The target is a GIY-YIG domain-containing protein from Streptomyces.

Target sequence: MFIDLPPGPIRMYEDPYDPPVSYSYPQPGFLYQPLADHPDYWVPVRALTQEEIEATESERARERRLQKAQEAARAEAREAADNRRTSVYRLRNEQGDLLYVGISATPPQRWAKHATEKEWWPEVVDLSLEWFATRTEALAMEAFAIRTEKPRYNVTHNQDAA

Starting minibinder: MSERAKRIRKKMVEIFEREYENGDPEEVLEILFNFYEDEIDNNKDLSPEDKKELMKLFKFLIQKLSEKLEEEEE

Predicted structure:
């Protein structure tokens, strides 16, 4: 029930103080409350005091600092992963034919994954490695090797066909 | 198979058997891989035929460990 509302009630789909997505926020400087019978409708019930406005701004500043710290931590983790020693491995059959070229910082774990996932794994009898100082270097060599050595079963060749 | 290749084969099996039933499969994979790199892949004293047979065993052990990992995860 709306009796004496400032320039009209605002329809909200979720809690206006904790929105999950890019919603239109309630008008700044007002306290909003949901209607008991209409949870999608939030109405302004009074103006915020100066103390309440300042508390909200302080909380938003704290949230920005946390987000920035999380972004920095993610960037540091990505840089560490990019700098990790990474192998380019080549898998061959009995005849010496090149079956697969891949990269991994942890080849045995990657090969164990292939052993369960790839129908061609039984053909493998030769596992050779070339180590690179960084993942970026290994990726470049992998791309070059796939293009020039034309391994039979590479993921980039067969993902759409499977 | 040369006597050296036979010793390498025996060591590889011993590493696997020691840890397979009660060890962490991912740790066993790492230990086997380090052994493979050091004693087989980089070993210039092994004939190509001996390397090939040892690589086949290594590949088989990788497959056994992958099966154990799948049982524990899925």
């Amino acid at each position: 029930m709306f009796i004496d509302l400032p320039p009209g009630p605002i329809r909200m789909y979720e809690d206006p103080y904790d929105p999950p997505v890019s919603y239109s926020y309630p008008q700044p400087g007002f306290l909003y409350q949901p209607l008991a019978d209409h949870p999608d409708y939030w109405v302004p019930v009074r103006a915020l005091t100066q103390e309440e406005i300042e508390a909200t701004e302080s909380e938003r500043a704290r949230e920005r600092r946390l987000q920035k710290a999380q972004e920095a931590a993610r960037a540091e983790a990505r840089e560490a992963a990019d700098n990790r020693r990474t192998s380019v491995y080549r898998l061959r059959n009995e005849q010496g034919d090149l079956l697969y070229v891949g990269i991994s910082a942890t080849p045995p774990q990657r090969w164990a994954k292939h052993a369960t996932e790839k129908e061609w794994w039984p053909e493998v009898v030769d596992l050779s490695l070339e180590w690179f100082a960084t993942r970026t270097e290994a990726l470049a060599m992998e791309a070059f090797a796939i293009r020039t050595e034309k391994p039979r079963y590479n993921v980039t060749h067969n993902q759409d066909a499977a | 198979m040369s006597e050296r290749a036979k010793r390498i084969r025996k060591k590889m099996v011993e590493i696997f058997e020691r840890e397979y039933e009660n060890g962490d499969p991912e740790e066993v994979l790492e230990i086997l891989f380090n052994f493979y790199e050091d004693e087989i892949d980089n070993n210039k004293d092994l004939s190509p035929e001996d390397k090939k047979e040892l690589m086949k065993l290594f590949k088989f052990l990788i497959q056994k460990l992958s099966e154990k990992l799948e049982e524990e995860e899925e």

All structures and outcomes here are computed predictions, and none has been checked by experiment.

## Trial 1: positions 33, 56 and 66

With p.Phe33Leu/p.Lys56Leu/p.Ser66Asn, predicted affinity fell relative to the starting design. On binder helix 2, Leu33 still reached the target's Pro107, Pro108, Trp111, Leu129 and Trp131, though leucine offers this hydrophobic patch less surface than phenylalanine. On helix 3, Leu56 gave up lysine's salt bridge to target Glu94, while Asn66 stayed against target Ala112. No single cause could be isolated.

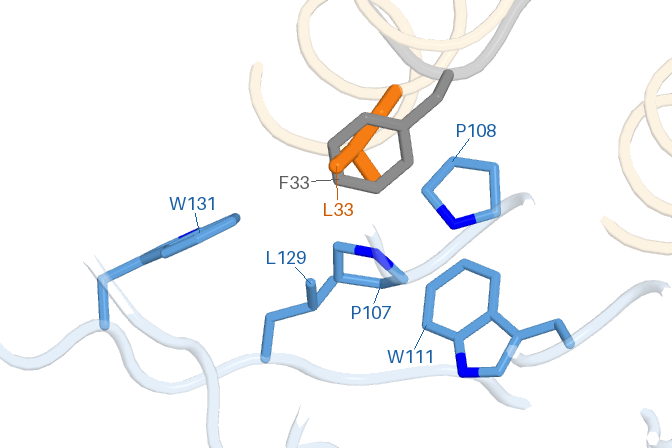
The p.Phe33Leu substitution beside target Pro108, Trp111 and Trp131, with the old side chain gray, the new one orange and target residues blue. Only one of the repeated predictions is pictured each time, with dashes for its possible hydrogen bonds; the description keeps to bonds found in a majority of the models.

## Trial 2: positions 26, 37, 41 and 62

The combination p.Glu26Asn/p.Glu37Met/p.Asp41Asn/p.Ile62Leu was inferior by the score. Binder Glu37 had hydrogen-bonded to target Trp131, a bond methionine did not replace, and binder Tyr36 lost its bond to the backbone of target Leu127. Helix 2 may therefore have loosened. Leu62 kept the target's Trp111 and Trp121 but left Ala112; positions 26 and 41 remained marginal.

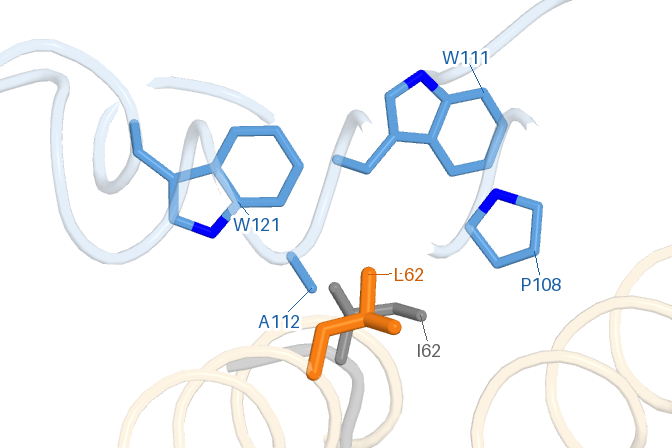
The p.Ile62Leu substitution with target Trp111, Ala112 and Trp121.

## Trial 3: positions 55, 58 and 59

Computed binding went down with p.Met55Phe/p.Phe58Leu/p.Lys59Val. Phe55 spread along the target from Val124 to Leu127, where methionine had touched Asp126. However, Leu58 no longer reached target Trp111, and Val59 could not make lysine's hydrogen bonds to the backbone of target Trp121 and Pro122. Those losses probably outweighed the added packing.

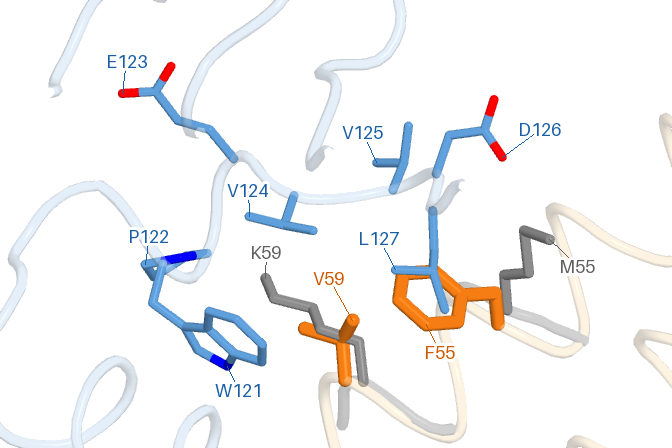
The p.Met55Phe/p.Lys59Val substitutions along target Trp121 to Leu127.

## Trial 4: positions 55, 56 and 58

For p.Met55Leu/p.Lys56Leu/p.Phe58Trp, predicted affinity fell sharply. The original side chains had met the target's Asp126, Glu94 and Trp111, respectively. The bulkier Trp58 may have crowded target Trp111, but the variant could not be placed reliably, so this is conjecture.

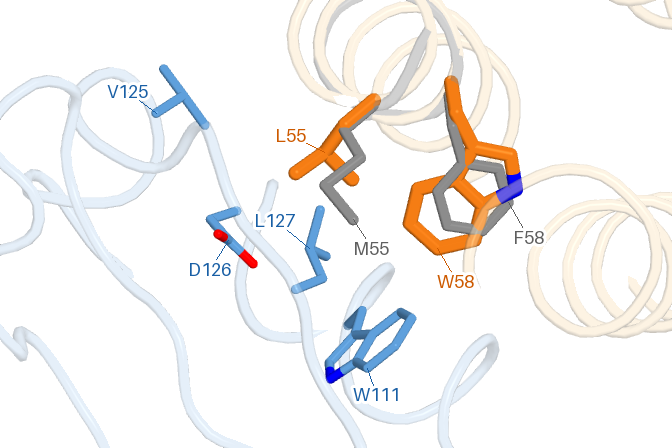
The p.Met55Leu/p.Phe58Trp substitutions near target Trp111 and Asp126, overlaid on the earlier design's pose.

## Trial 5: positions 33, 56 and 67

The set p.Phe33Ile/p.Lys56Tyr/p.Glu67His was computed to be strongly unfavorable. No dependable binding mode emerged. Binder Glu67 had made no lasting contact, so the likelier culprits were the replacement of Phe33's flat ring by a β-branched side chain, or of Lys56 by a bulky aromatic.

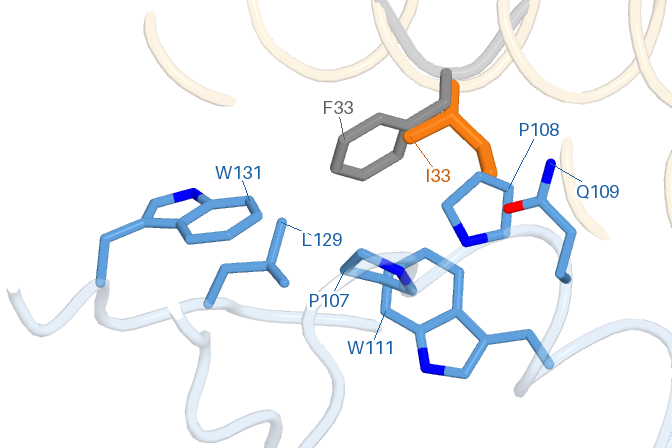
The p.Phe33Ile substitution among target Pro107, Pro108, Trp111 and Trp131, superimposed on the earlier design's pose.

## Trial 6: position 30

Predicted affinity rose with p.Glu30Asp. Glutamate at this helix 2 position had found no stable partner, whereas aspartate hydrogen-bonded to target Gln109. The shorter, less flexible side chain presumably held its carboxylate in a better position. This variant became the incumbent.

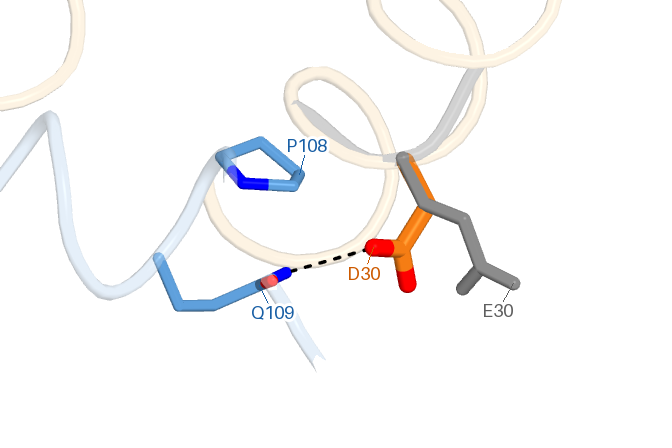
The p.Glu30Asp substitution beside target Pro108 and Gln109.

## Trial 7: positions 58, 62 and 70

Adding p.Phe58Tyr/p.Ile62Leu/p.Glu70Lys gave a design superior by the score. Tyr58 kept an aromatic ring against target Trp111. Leu62 packed on the target's Trp111 and Trp121, where the incumbent's isoleucine had met Trp111 and Ala112, and Lys70 settled against target Thr116. Binder Lys52 also gained a hydrogen bond to the backbone of target Glu94. All three substitutions were kept, with the credit unresolved.

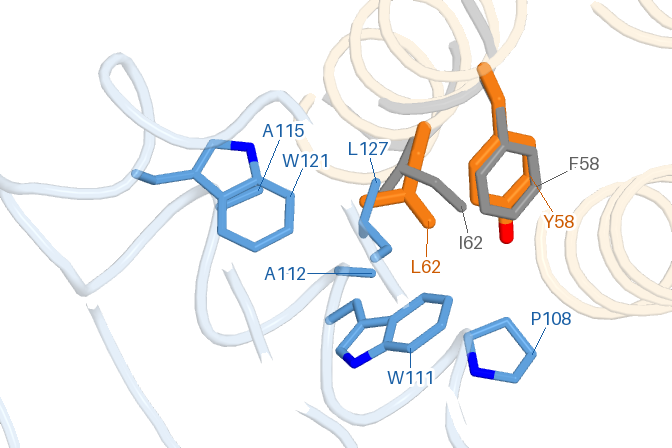
The p.Phe58Tyr/p.Ile62Leu substitutions near target Trp111 and Trp121.

## Trial 8: position 62

On its own, p.Leu62Asn sent computed binding far down. The complex was no longer predicted with confidence. Asparagine is close to leucine in size but polar, which suggests that the site against the target's Trp111 and Trp121 needs a hydrophobic occupant.

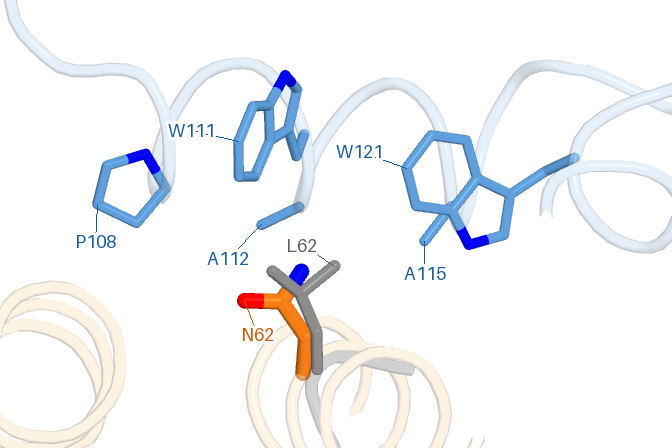
The p.Leu62Asn substitution with target Trp111 and Trp121.

## Trial 9: positions 9, 66 and 67

The variant p.Arg9Ala/p.Ser66Gly/p.Glu67Ile was markedly inferior by the score. Gly66 lost serine's packing and hydrogen bond at target Ala112, Ile67 only grazed target Thr116, and position 9, on helix 1, stayed out of contact. Farther away, the binder's Glu37, Lys52 and Lys56 lost their polar links to the target's Trp131 and Glu94. The local changes did not readily explain such a broad effect.

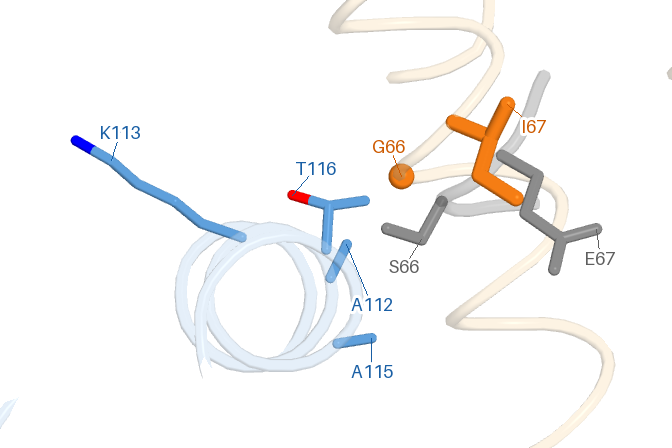
The p.Ser66Gly/p.Glu67Ile substitutions near target Ala112 and Thr116.

## Trial 10: positions 41, 48, 52 and 66

Computed binding went up with p.Asp41Tyr/p.Pro48Arg/p.Lys52Arg/p.Ser66Gly. Binder Asp41 had only brushed the target strand, but the longer tyrosine packed on its Ser128 and Leu129 and hydrogen-bonded to the Leu129 backbone. Arg52 kept the backbone bond to target Glu94 and added packing on Val125. Arg48 made no persistent contact, and Gly66 again surrendered the bond to target Ala112, so that loss alone was unlikely to explain trial 9. Tyr41 and Arg52 were the plausible contributors, and all four substitutions entered the incumbent.

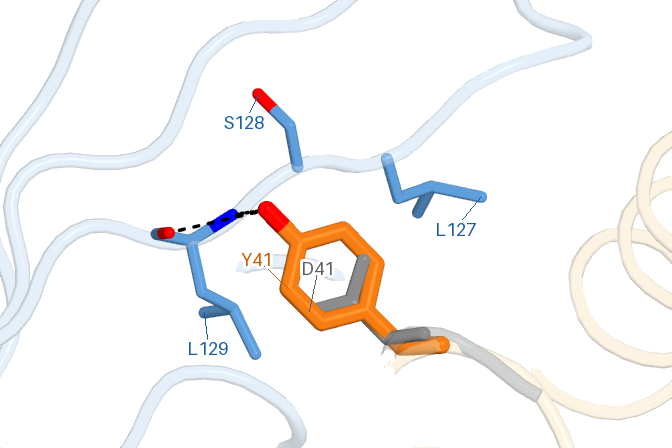
The p.Asp41Tyr substitution beside target Leu127, Ser128 and Leu129.

## Trial 11: positions 52, 58, 59 and 66

Predicted affinity fell steeply with p.Arg52Asn/p.Tyr58Trp/p.Lys59Tyr/p.Gly66Phe. These substitutions shortened binder Arg52, added bulk along helix 3 and removed the Lys59 amine, which had bonded to the backbone of the target's Trp121, Pro122 and Val124. As with the earlier Trp58 variant, the binding mode was too uncertain to reveal a cause.

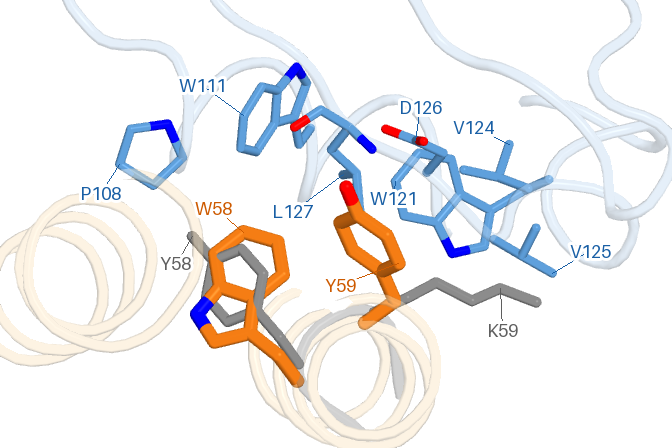
The p.Tyr58Trp/p.Lys59Tyr substitutions near target Trp111, Trp121 and Val124, laid over the earlier design's pose.

## Trial 12: positions 29, 37, 66 and 70

The combination p.Leu29Val/p.Glu37Leu/p.Gly66Asp/p.Lys70Ala was computed to be highly unfavorable. Binder Leu29 had covered the target's Pro108, Gln109 and Ala112, and valine has less reach. Leu37 could not reproduce glutamate's hydrogen bond to target Trp131. Positions 66 and 70 had been peripheral, which points tentatively to helix 2, although no trustworthy complex was obtained.

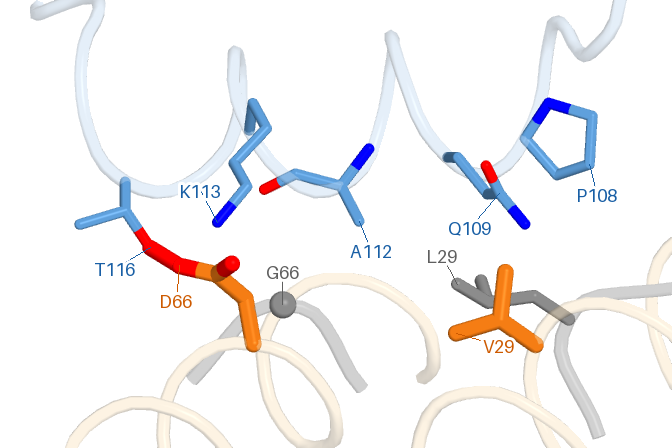
The p.Leu29Val/p.Gly66Asp substitutions with target Pro108, Gln109, Ala112 and Thr116.

## Trial 13: positions 33, 37, 59 and 67

With p.Phe33Met/p.Glu37Leu/p.Lys59Ile/p.Glu67Asp, computed binding went down. Met33 retained only the target's Pro107 and Pro108, Leu37 disengaged, and binder Tyr41 lost its hold on target Leu129. Ile59 packed on the target's Trp121, Val124, Val125 and Leu127 but forfeited lysine's backbone bonds, while Asp67 remained peripheral. The new hydrophobic contacts apparently did not compensate.

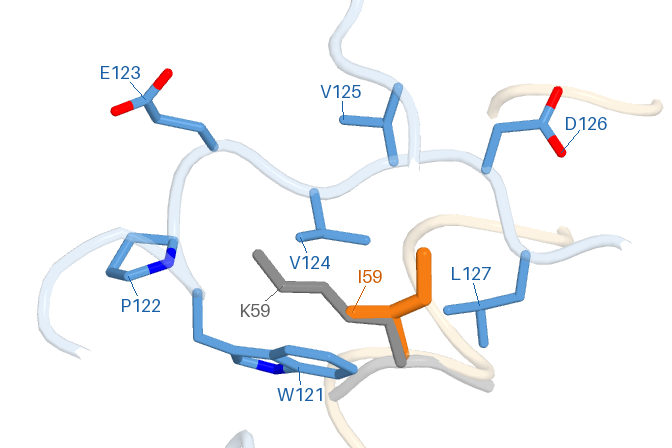
The p.Lys59Ile substitution along target Trp121 to Leu127.

## Trial 14: positions 26, 33 and 55

The substitutions p.Glu26Tyr/p.Phe33Glu/p.Met55Leu made predicted affinity fall a long way. Glu33 kept only target Pro108 from the patch that phenylalanine had covered, and a charge on that nonpolar surface was probably costly. Tyr26 packed on target Gln109 and Leu55 on target Val125 to Leu127, but the binder's polar bonds to Gln109 and Glu94 disappeared.

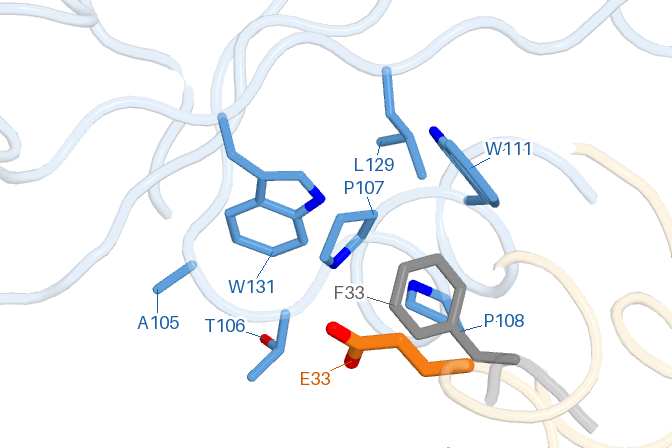
The p.Phe33Glu substitution among target Pro107, Pro108, Trp111, Leu129 and Trp131.

## Trial 15: position 56

With p.Lys56Met, predicted affinity was essentially unchanged. Methionine preserved the packing on target Val125 while dropping the salt bridge to Glu94. That bridge thus seemed dispensable here, and its loss is a weak explanation for the earlier declines. The incumbent kept Lys56.

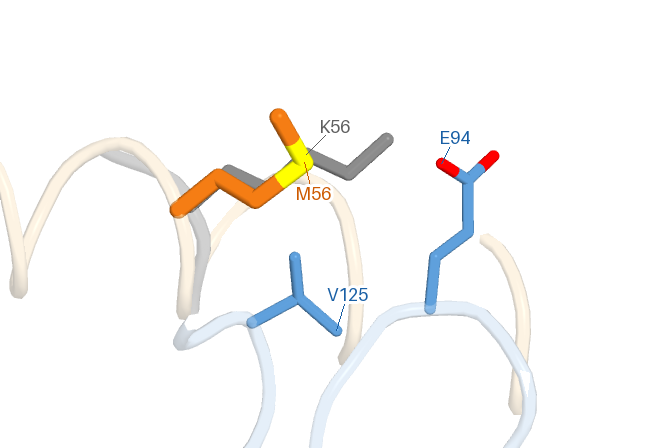
The p.Lys56Met substitution beside target Glu94 and Val125.

## Trial 16: position 62

The single substitution p.Leu62Tyr was far inferior by the score. It left no credible binding mode. Tyrosine is larger and more polar than leucine and may not have fitted against the target's Trp111 and Trp121. Together with the asparagine result, this suggested a site selective for both size and hydrophobicity.

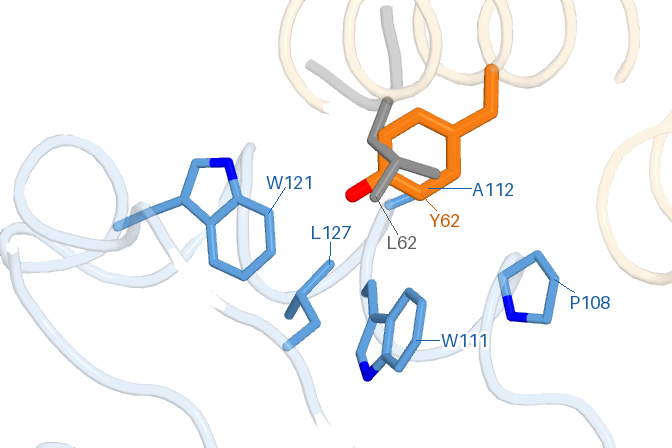
The p.Leu62Tyr substitution with target Trp111, Trp121 and Leu127.

## The resulting design

The best design came from trial 10 and carried p.Glu30Asp/p.Asp41Tyr/p.Pro48Arg/p.Lys52Arg/p.Phe58Tyr/p.Ile62Leu/p.Ser66Gly/p.Glu70Lys. Its predicted affinity was far above that of the starting design, and its interface was modelled with confidence.

Final sequence: MSERAKRIRKKMVEIFEREYENGDPEEVLDILFNFYEDEIYNNKDLSREDKRELMKLYKFLLQKLGEKLKEEEE

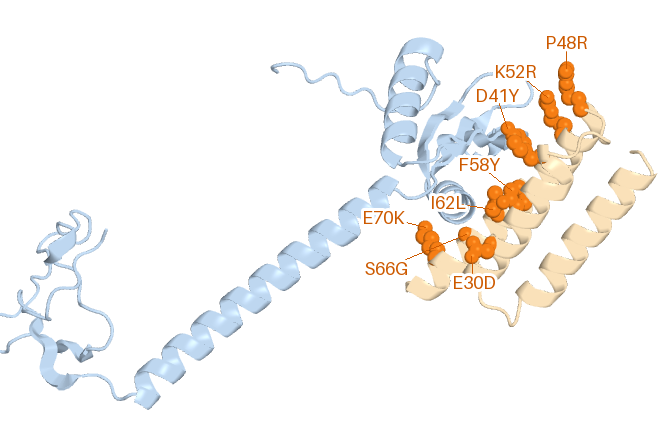
The whole final complex, with the target pale blue, the binder pale orange and side chains that differ from the start as orange spheres.

The predictions favor a hydrophobic core around the target's Trp111. The binder supplies Phe33 for the patch spanning Pro107, Pro108, Trp111, Leu129 and Trp131, Leu29 beside it, phenylalanine or tyrosine at 58, and a medium-sized aliphatic residue such as leucine at 62.

Around that core, they favor side chains that reach specific polar partners: binder Asp30 to target Gln109, Glu37 to Trp131, Tyr36 and Tyr41 to the backbone of Leu127 and Leu129, Arg52 to the Glu94 backbone, and Lys59 to the backbone of Trp121, Pro122 and Val124. Binder position 56 accepted lysine or methionine against target Val125.

The predictions argue most directly against asparagine or tyrosine at binder position 62. Smaller or charged residues at 33, tryptophan at 58, and hydrophobic replacements for Glu37 or Lys59 also look best avoided, though these were only tried alongside other substitutions.